Substitutions in an antibody Fv against very short patch repair endonuclease

The target was very short patch repair endonuclease, a bacterial DNA repair enzyme: MADIFTKKKRSQIMASISGKETKQEIAVRSFLFSRGFRFRKNVETLPGKPDIVLPKYKAVIFVNGCFWHGHNCKKAARPTSNTEFWNTKISGNMERDSRVESELKQSGWKVFTVWNCELNNKQRFDDTINNLIANLNS

The starting binder was an antibody Fv: VH: EVQLQQSGPELVKPGASVKMSCKASGYTFTDYDMNWVKQSHGKSLEWIGRIDPEIGAAFYNQKFKGKATLTVDKSSRTAHMELRSLTSADSALYFCVREIFTPPGVFDYWGQGTTVTVSS VL: DILLTQSPAILSVSPGERVSFSCRASQSVEDYLHWYQQRTNGSPRLVIKYASKLESGIPSRFSGSGSGTDFTLSINSVESEDIADYYCQQGENRTDTFGGGTKLEIK

Computed backbone of the complex, before any changes:
Amino acid sequence: MADIFTKKKRSQIMASISGKETKQEIAVRSFLFSRGFRFRKNVETLPGKPDIVLPKYKAVIFVNGCFWHGHNCKKAARPTSNTEFWNTKISGNMERDSRVESELKQSGWKVFTVWNCELNNKQRFDDTINNLIANLNS
Amino acid sequence: EVQLQQSGPELVKPGASVKMSCKASGYTFTDYDMNWVKQSHGKSLEWIGRIDPEIGAAFYNQKFKGKATLTVDKSSRTAHMELRSLTSADSALYFCVREIFTPPGVFDYWGQGTTVTVSS
Amino acid sequence: DILLTQSPAILSVSPGERVSFSCRASQSVEDYLHWYQQRTNGSPRLVIKYASKLESGIPSRFSGSGSGTDFTLSINSVESEDIADYYCQQGENRTDTFGGGTKLEIK
């Protein structure tokens, strides 16, 4: 028995992950907005529809879930069951992410990615976003 | 038709607080930042701050930190500004203003203003 | 903060004359400089955005020019309805500031 999750259980797991990632995205937006940064959300004309677009800095920010985007950390550990299914989904996302990043950089955009494991407590959140802010001006 | 309808005039005593409202209609309330601007008797304009009505986050002119608090009620499409610890220097006309998203900083629709008079 | 300096404080002209309003920024704002008209007892109204773009519904006698630090609003033939206060505003990334205003009067 490689896959221990029912279809209903998998849907519940996905909904929980999506809700947490949505809260982290809002937290990043709120942190930036409260410091005076101006941005547009989900600009459909840009490759990958970045979560945050900072036109003044010619920069975009992706707030990525570690599991779905294949981050090399504990939260991105791939399931040991149904590995063909999960590897195909995650590898497809990683390939798309790489292509999107290349397209944006070729168009002159700075591309920043923050991962949900970098945002999982107050200290890491502040360190990660303040470092991102410092690099916006470069 | 975009409209920003502000609450009526306020006559208040020094040291009190006042909370004024700005009801938006004719557009999607959460798509545009709401700004507040003070106009003093000398007609000078000062930007107080702005709020993102989708997420409720606000950013203030440093001069107005601790004086002004910006909030929104999405269900009624209403923005609010509270001014606290009022002095005669706070007597002014206060506007709510919608901002165009790109580039930020263009104020395309203004409310009619709320007059605040602080007197003993 | 970016300081915006408007001059002169008062412009007095006859109907039909051309007038120009000056706004100078303490540092470059590129073309993120906007102009507003405020008639007596009225709210400010956007006239020119992005230094030179005429707002919809504003008469074509209004124009704007400049970039960087020096900006001009012009009315090529003043009408009595143009009697108002005129303000420049910069829309930079973090804070917004206004100029001190220029009052247009008719002689």
């Amino acid at each position: 028995m490689a896959d221990i999750f029912t279809k209903k259980k998998r849907s519940q797991i996905m909904a929980s992950i999506s809700g947490k990632e949505t809260k982290q995205e809002i937290a990043v937006r709120s942190f930036l907005f409260s410091r005076g940064f101006r941005f547009r959300k989900n600009v459909e004309t840009l490759p990958g529809k970045p979560d945050i677009v900072l036109p003044k800095y010619k920069a975009v920010i992706f707030v990525n879930g570690c599991f779905w985007h294949g981050h090399n950390c504990k939260k991105a550990a791939r399931p040991t069951s149904n590995t063909e299914f999960w590897n195909t989904k995650i590898s497809g996302n990683m390939e798309r992410d790489s292509r999107v990043e290349s397209e944006l950089k070729q168009s002159g955009w700075k591309v920043f990615t923050v991962w949900n494991c970098e945002l999982n407590n107050k200290q890491r959140f502040d360190d990660t976003i303040n470092n991102l802010i410092a690099n916006l001006n470069s | 038709e975009v409209q920003l309808q502000q609450s009526g005039p306020e006559l208040v005593k020094p040291g009190a607080s006042v909370k004024m409202s700005c009801k938006a209609s004719g557009y999607t309330f959460t798509d545009y930042d709401m700004n507040w601007v003070k106009q003093s008797h000398g007609k000078s304009l000062e930007w107080i701050g702005r709020i993102d009505p989708e997420i409720g986050a606000a950013f203030y002119n440093q001069k107005f930190k601790g004086k002004a608090t910006l909030t929104v009620d999405k269900s009624s499409r209403t923005a609010h500004m509270e001014l606290r610890s009022l002095t005669s220097a706070d007597s002014a006309l206060y506007f709510c203003v919608r901002e165009i998203f790109t580039p930020p900083g263009v104020f395309d629709y203004w409310g009619q203003g709320t007059t605040v008079t602080v007197s003993s | 903060d970016i300081l915006l300096t408007q001059s002169p404080a008062i412009l007095s002209v006859s109907p039909g004359e051309r007038v120009s309003f000056s706004c100078r920024a303490s540092q470059s704002v590129e073309d993120y400089l906007h102009w507003y008209q405020q008639r007596t007892n009225g709210s400010p109204r956007l006239v020119i955005k992005y230094a030179s773009k005429l707002e919809s519904g504003i008469p074509s006698r209004f124009s704007g020019s400049g970039s960087g630090t020096d900006f001009t609003l012009s009315i090529n033939s003043v009408e009595s309805e143009d009697i108002a206060d005129y303000y420049c505003q910069q829309g930079e990334n973090r804070t917004d500031t206004f100029g001190g205003g220029t009052k247009l009067e008719i002689k």

Residues are numbered sequentially along each chain, not by an antibody scheme, and binder residues are marked VH or VL. All structures and outcomes here are predictions from a structural model, plausible but untested by experiment.

The site ran from the target's helical residues I26, R29, S30, F33, S34 and R35 into the loop from G36 to N42, with P55, K56 and Y57 alongside. It was a basic surface with an exposed aromatic ring, F33, against which VH D33, R50, D52, A57 and F59 gathered. In the starting model, VH D33 and E99 formed salt bridges with target R38, VH E54 with target K41, and VL E92 with target K56.

In the first trial, with VH G105K, the design likely ranked below the starting Fv as a binder. The glycine had only grazed target R38, whereas the lysine lay against it, bringing like charges together. The salt bridge from VH E54 to target K41 gave way to one from VH D33, and VH T102 lost its packing against target R40. Repulsion or crowding probably explained the loss, and the starting Fv remained the current lead.

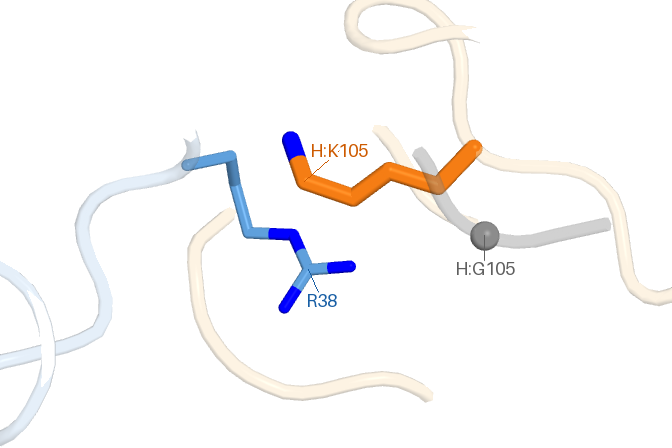
VH G105K beside target R38, with the old side chain in gray, the new one in orange and the target in blue. Dashes in these pictures mark polar contacts in a single prediction; a bond that most other predictions lack is treated as absent in the text.

Adding VH R50N/E54L was predicted to make binding far weaker. VH R50 had rested on target F33 and R38 and hydrogen bonded to the backbone of G36, while VH E54 had paired with target K41. The variant could not be placed reliably on the target. Removing a positive charge near target R38 might have seemed attractive, but both side chains had been making plausible interactions, and the damage could not be assigned to either alone.

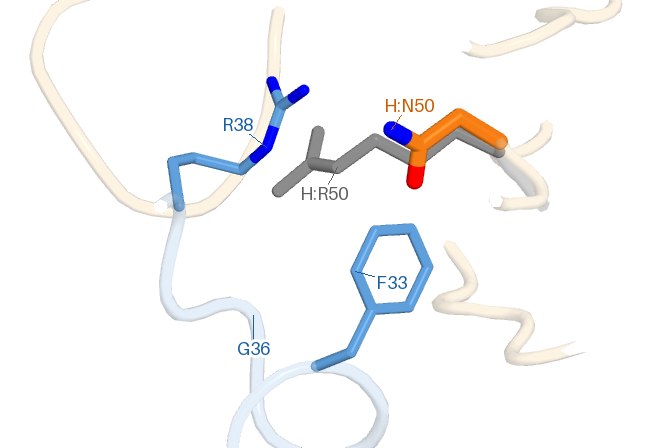
VH R50N laid onto the earlier design's pose, with target F33, G36 and R38.

The calculations indicated that VH F59Q strongly disfavored complex formation. The phenylalanine had covered target F33, S34, R35 and G36, where the helix ran into the loop, and with glutamine no dependable binding mode emerged. A flexible, polar amide was presumably a poor replacement for that broad, flat ring.

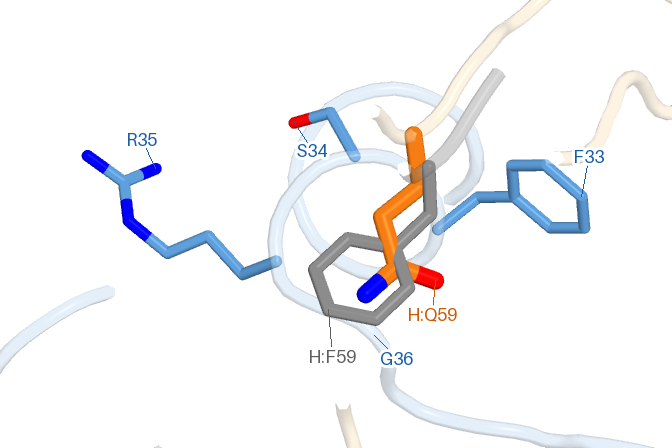
VH F59Q with target F33, S34, R35 and G36.

When the binder took on VH F59L together with VL R94E, the predicted result was a large loss of binding. The original residues had covered adjoining stretches, VL R94 lying against target G36 and F37, and again the model found no convincing pose. Leucine kept the hydrophobic character of VH F59, but the simultaneous charge reversal left open whether that alone would have sufficed.

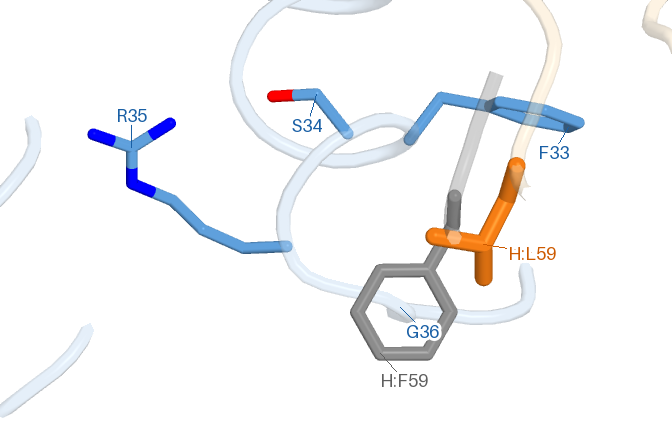
VH F59L with target F33, S34, R35 and G36.

On making VH A58V, computed binding stayed about where it was. Valine, like alanine, only brushed target F33 and S34. Elsewhere, VH T30 gained a backbone hydrogen bond to target K41, VH E54 paired with target R29, and VL D96 replaced VH D33 in a salt bridge with target R38. The rearrangement brought no evident net benefit, and the substitution was not kept.

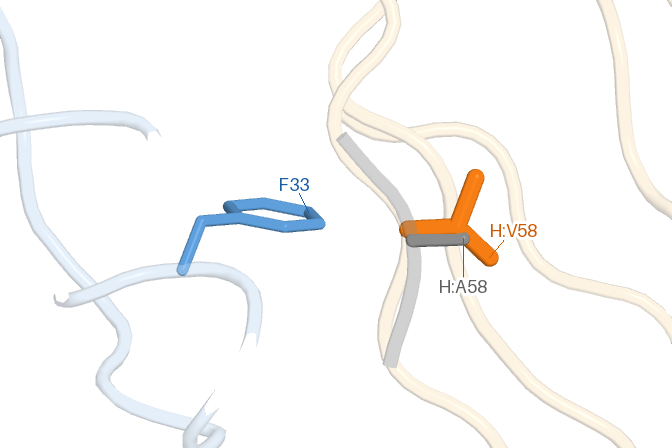
VH A58V with target F33.

With VH D33N and VL R94K, the design likely ranked above the current lead as a binder. VH N33 still lay against target F33 but gave up the salt bridge to R38. VL K94 kept the contact with target G36 and F37 and added a hydrogen bond to the backbone of R35. The backbones of VH T30 and VL N93 gained hydrogen bonds to target K41 and R38 respectively, and VH E54 paired with target R29, while VH F59 drew away from target S34. A neutral amide may have been easier to bury beside an aromatic ring, though this trial did not separate the substitutions. Both were carried forward.

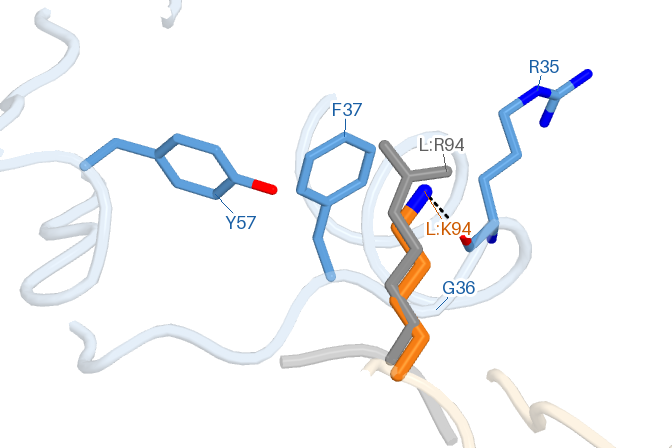
VL R94K with target R35, G36, F37 and Y57.

Adding VH A57L/T102G was expected to weaken binding. The leucine reached the same target residues as the alanine, S30 and F33, while the glycine lost the threonine's hydrogen bond and packing with target R40. VH N33 also came off target F33, and VH I55 off target I26 and R29. The leucine may have pushed its neighbors away from the helix, or the glycine may have loosened its loop. Neither was retained.

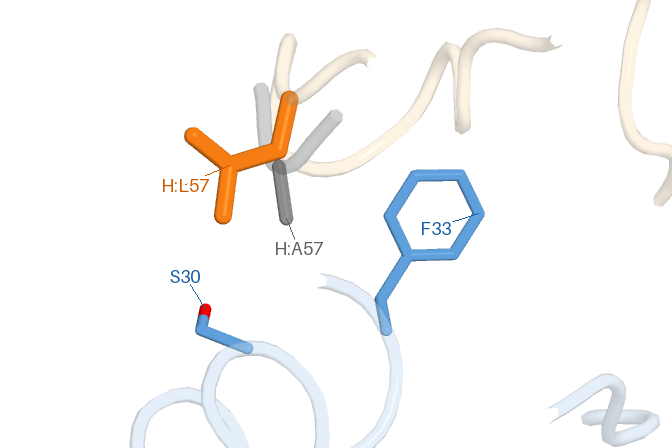
VH A57L with target S30 and F33.

The calculations indicated that VH I55W disfavored the complex. Isoleucine had fitted against I26, R29 and S30 on the target helix, but tryptophan no longer reached S30, and the salt bridge from VH E54 to target R29 disappeared. A new contact between VH P104 and target P55 did not compensate. The indole was probably too bulky for this spot.

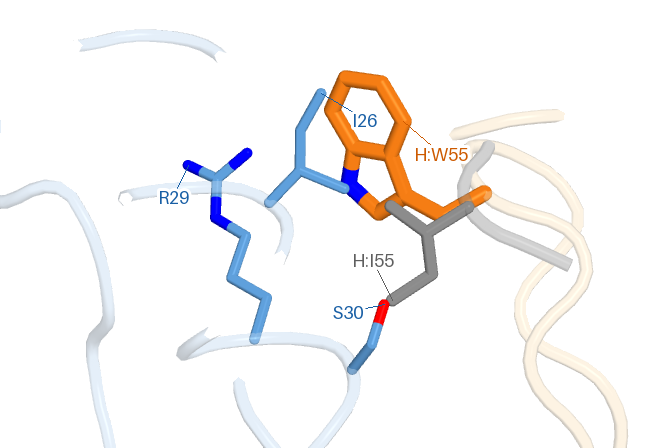
VH I55W with target I26, R29 and S30.

When the binder took on VH F59S, the modelled result was a large loss of binding. In the current lead the ring lay over target R35 and G36, whereas serine sat against F33 and S34. The hydrogen bonds from VH R50 to the target G36 backbone and from the VL N93 backbone to target R38 were lost, although VH F101 gained contact with target K41. Taken with the glutamine result, this suggested that the ring helped hold the surrounding interface in register.

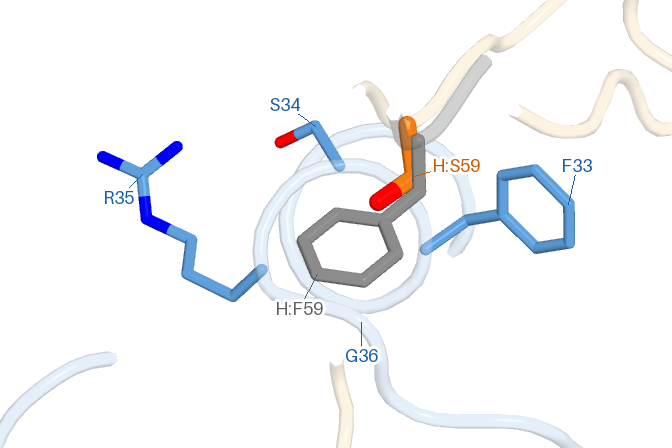
VH F59S with target F33, S34, R35 and G36.

On making VH D52N with VL G91S, predicted binding fell sharply. VH D52 had lain against target F33 and, in the current lead, formed a salt bridge with K41, while VL G91 had scarcely reached target R38. The variant had no trustworthy pose. Since asparagine preserves the shape of aspartate, the missing charge was a reasonable suspect, but the serine could not be excluded.

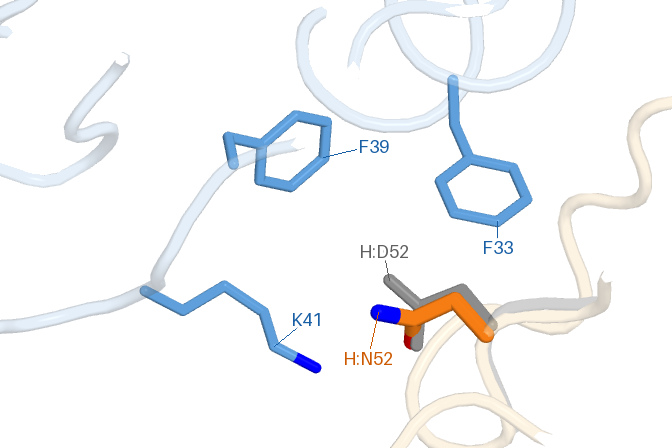
VH D52N laid onto the earlier design's pose, with target F33, F39 and K41.

With VH I51W/D52I, the design likely ranked far below the current lead as a binder. VH I51 had made only glancing contact with target F33, so a tryptophan there may have disturbed the binder's own loop, while isoleucine at VH 52 removed the charge that paired with target K41. The model settled on no reliable complex, leaving both explanations open.

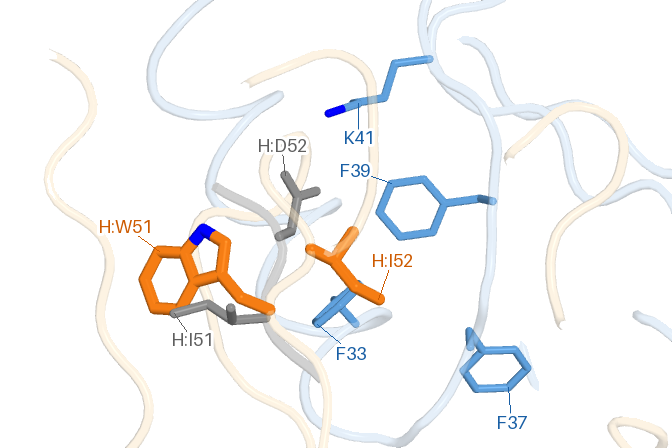
VH I51W/D52I laid onto the earlier design's pose, with target F33, F37, F39 and K41.

Adding VL G91D was predicted to tighten binding. Where glycine had hardly met target R38, the aspartate residue hydrogen bonded through its backbone to target R38 and K56. An acid probably suited the space between these basic residues, even though the new bonds came from the main chain. VH T102 lost its packing against target R40, but the variant became the current lead.

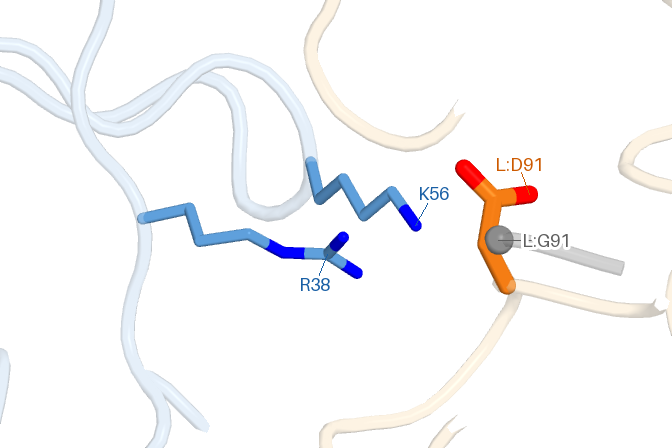
VL G91D with target R38 and K56.

The calculations indicated that VH F101L was roughly neutral toward complex formation. Phenylalanine had leaned on target K41, and leucine only skimmed it, so that packing apparently contributed little. The phenylalanine stayed.

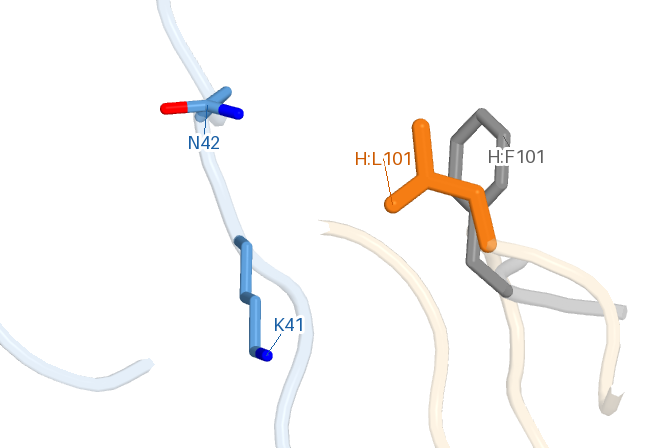
VH F101L with target K41 and N42.

When the binder took on VH D52A/F59I, the computed result was a severe loss of binding. The pair removed both the carboxylate that engaged target K41 and the ring that lay along target S34, R35 and G36, and no credible pose remained. This agreed with earlier trials at both positions without showing how much each substitution cost.

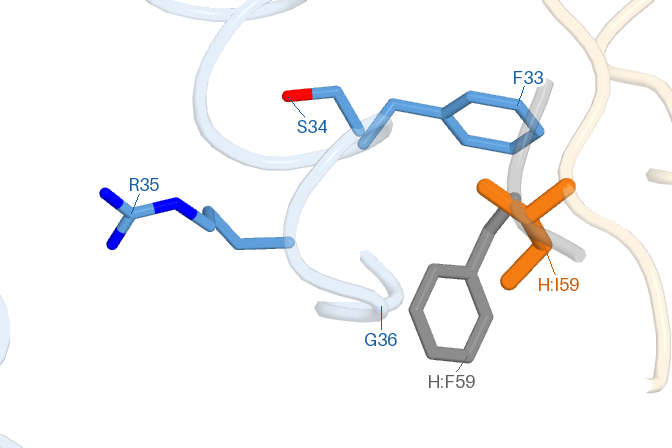
VH F59I with target F33, S34, R35 and G36.

On making VH T102D, predicted binding went up. By this stage the threonine had no consistent contact with the target, whereas aspartate lay against target R40 and N42 and formed a salt bridge with R40. Giving that arginine a charged partner was the likely source of the gain, and the substitution was carried forward.

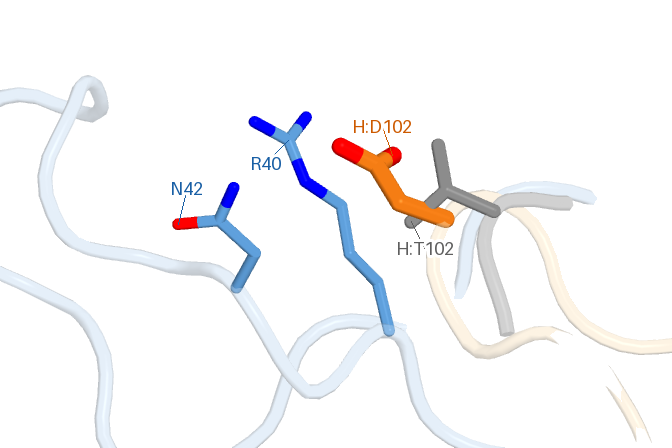
VH T102D with target R40 and N42.

With the reversion VL K94R, the design likely ranked alongside the current lead as a binder. Arginine made the same hydrogen bond to the target R35 backbone and the same contacts with G36 and F37. Lysine was kept, but their equivalence hinted that the earlier joint gain owed more to VH D33N, with the caveat that the background had since changed.

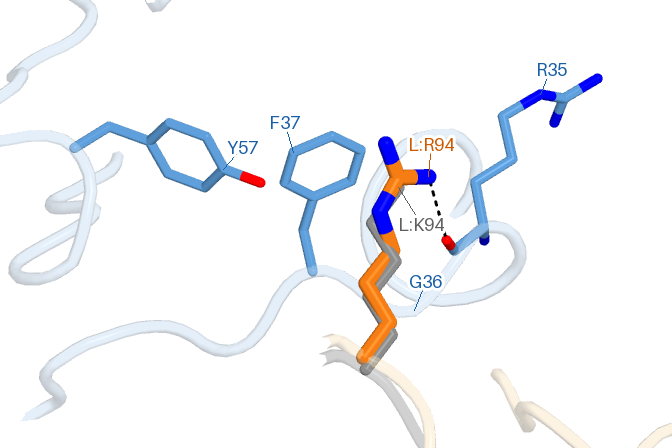
VL K94R with target R35, G36, F37 and Y57.

Adding VH D31S was expected to make little difference to binding. Both residues sat at the fringe of target K41, so this acid, which had no salt bridge to the target, appeared dispensable. The substitution was not adopted.

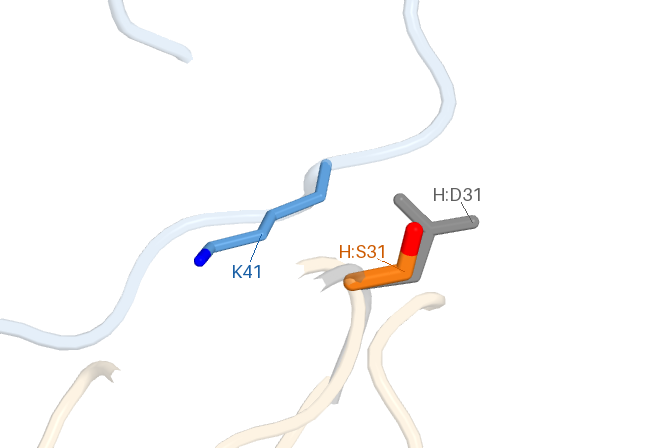
VH D31S with target K41.

The best design carried VH D33N/T102D and VL G91D/R94K. It was predicted to bind far better than the starting Fv, and its interface was modelled with confidence. Its sequence was: VH: EVQLQQSGPELVKPGASVKMSCKASGYTFTDYNMNWVKQSHGKSLEWIGRIDPEIGAAFYNQKFKGKATLTVDKSSRTAHMELRSLTSADSALYFCVREIFDPPGVFDYWGQGTTVTVSS VL: DILLTQSPAILSVSPGERVSFSCRASQSVEDYLHWYQQRTNGSPRLVIKYASKLESGIPSRFSGSGSGTDFTLSINSVESEDIADYYCQQDENKTDTFGGGTKLEIK

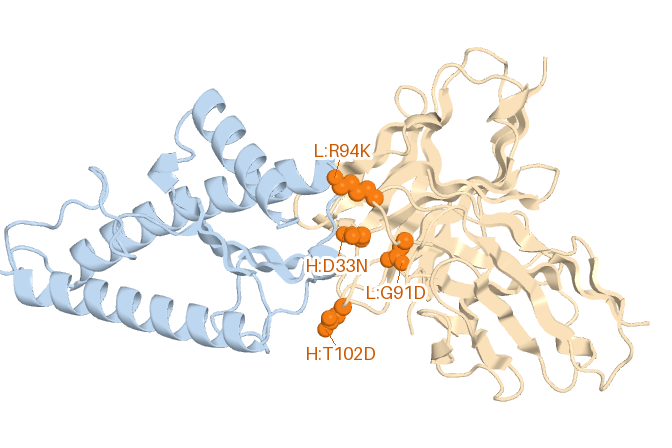
The whole final complex, with the target in pale blue, the binder in pale orange and the side chains that differ from the start as orange spheres.

Overall, the predictions favored a binder that met the target's basic side chains with well placed acids: VH D52 at K41, VH E54 at R29 and K41, VH E99 and VL D96 at R38, VH D102 at R40, and VL D91, which in the final model also formed a salt bridge, at K56. Placement seemed to matter more than net charge, since VH D31 was dispensable and neutral VH N33 served well beside target F33. Along the target helix and the turn after it, the predictions favored an aromatic ring at VH 59, isoleucine over tryptophan at VH 55, and either lysine or arginine at VL 94.

They argued against polar replacements for VH F59 and against a lysine at VH 105, next to target R38. They also supported keeping VH R50, VH D52 and the small VH A57, though less firmly, because those positions were only ever changed in combination with others.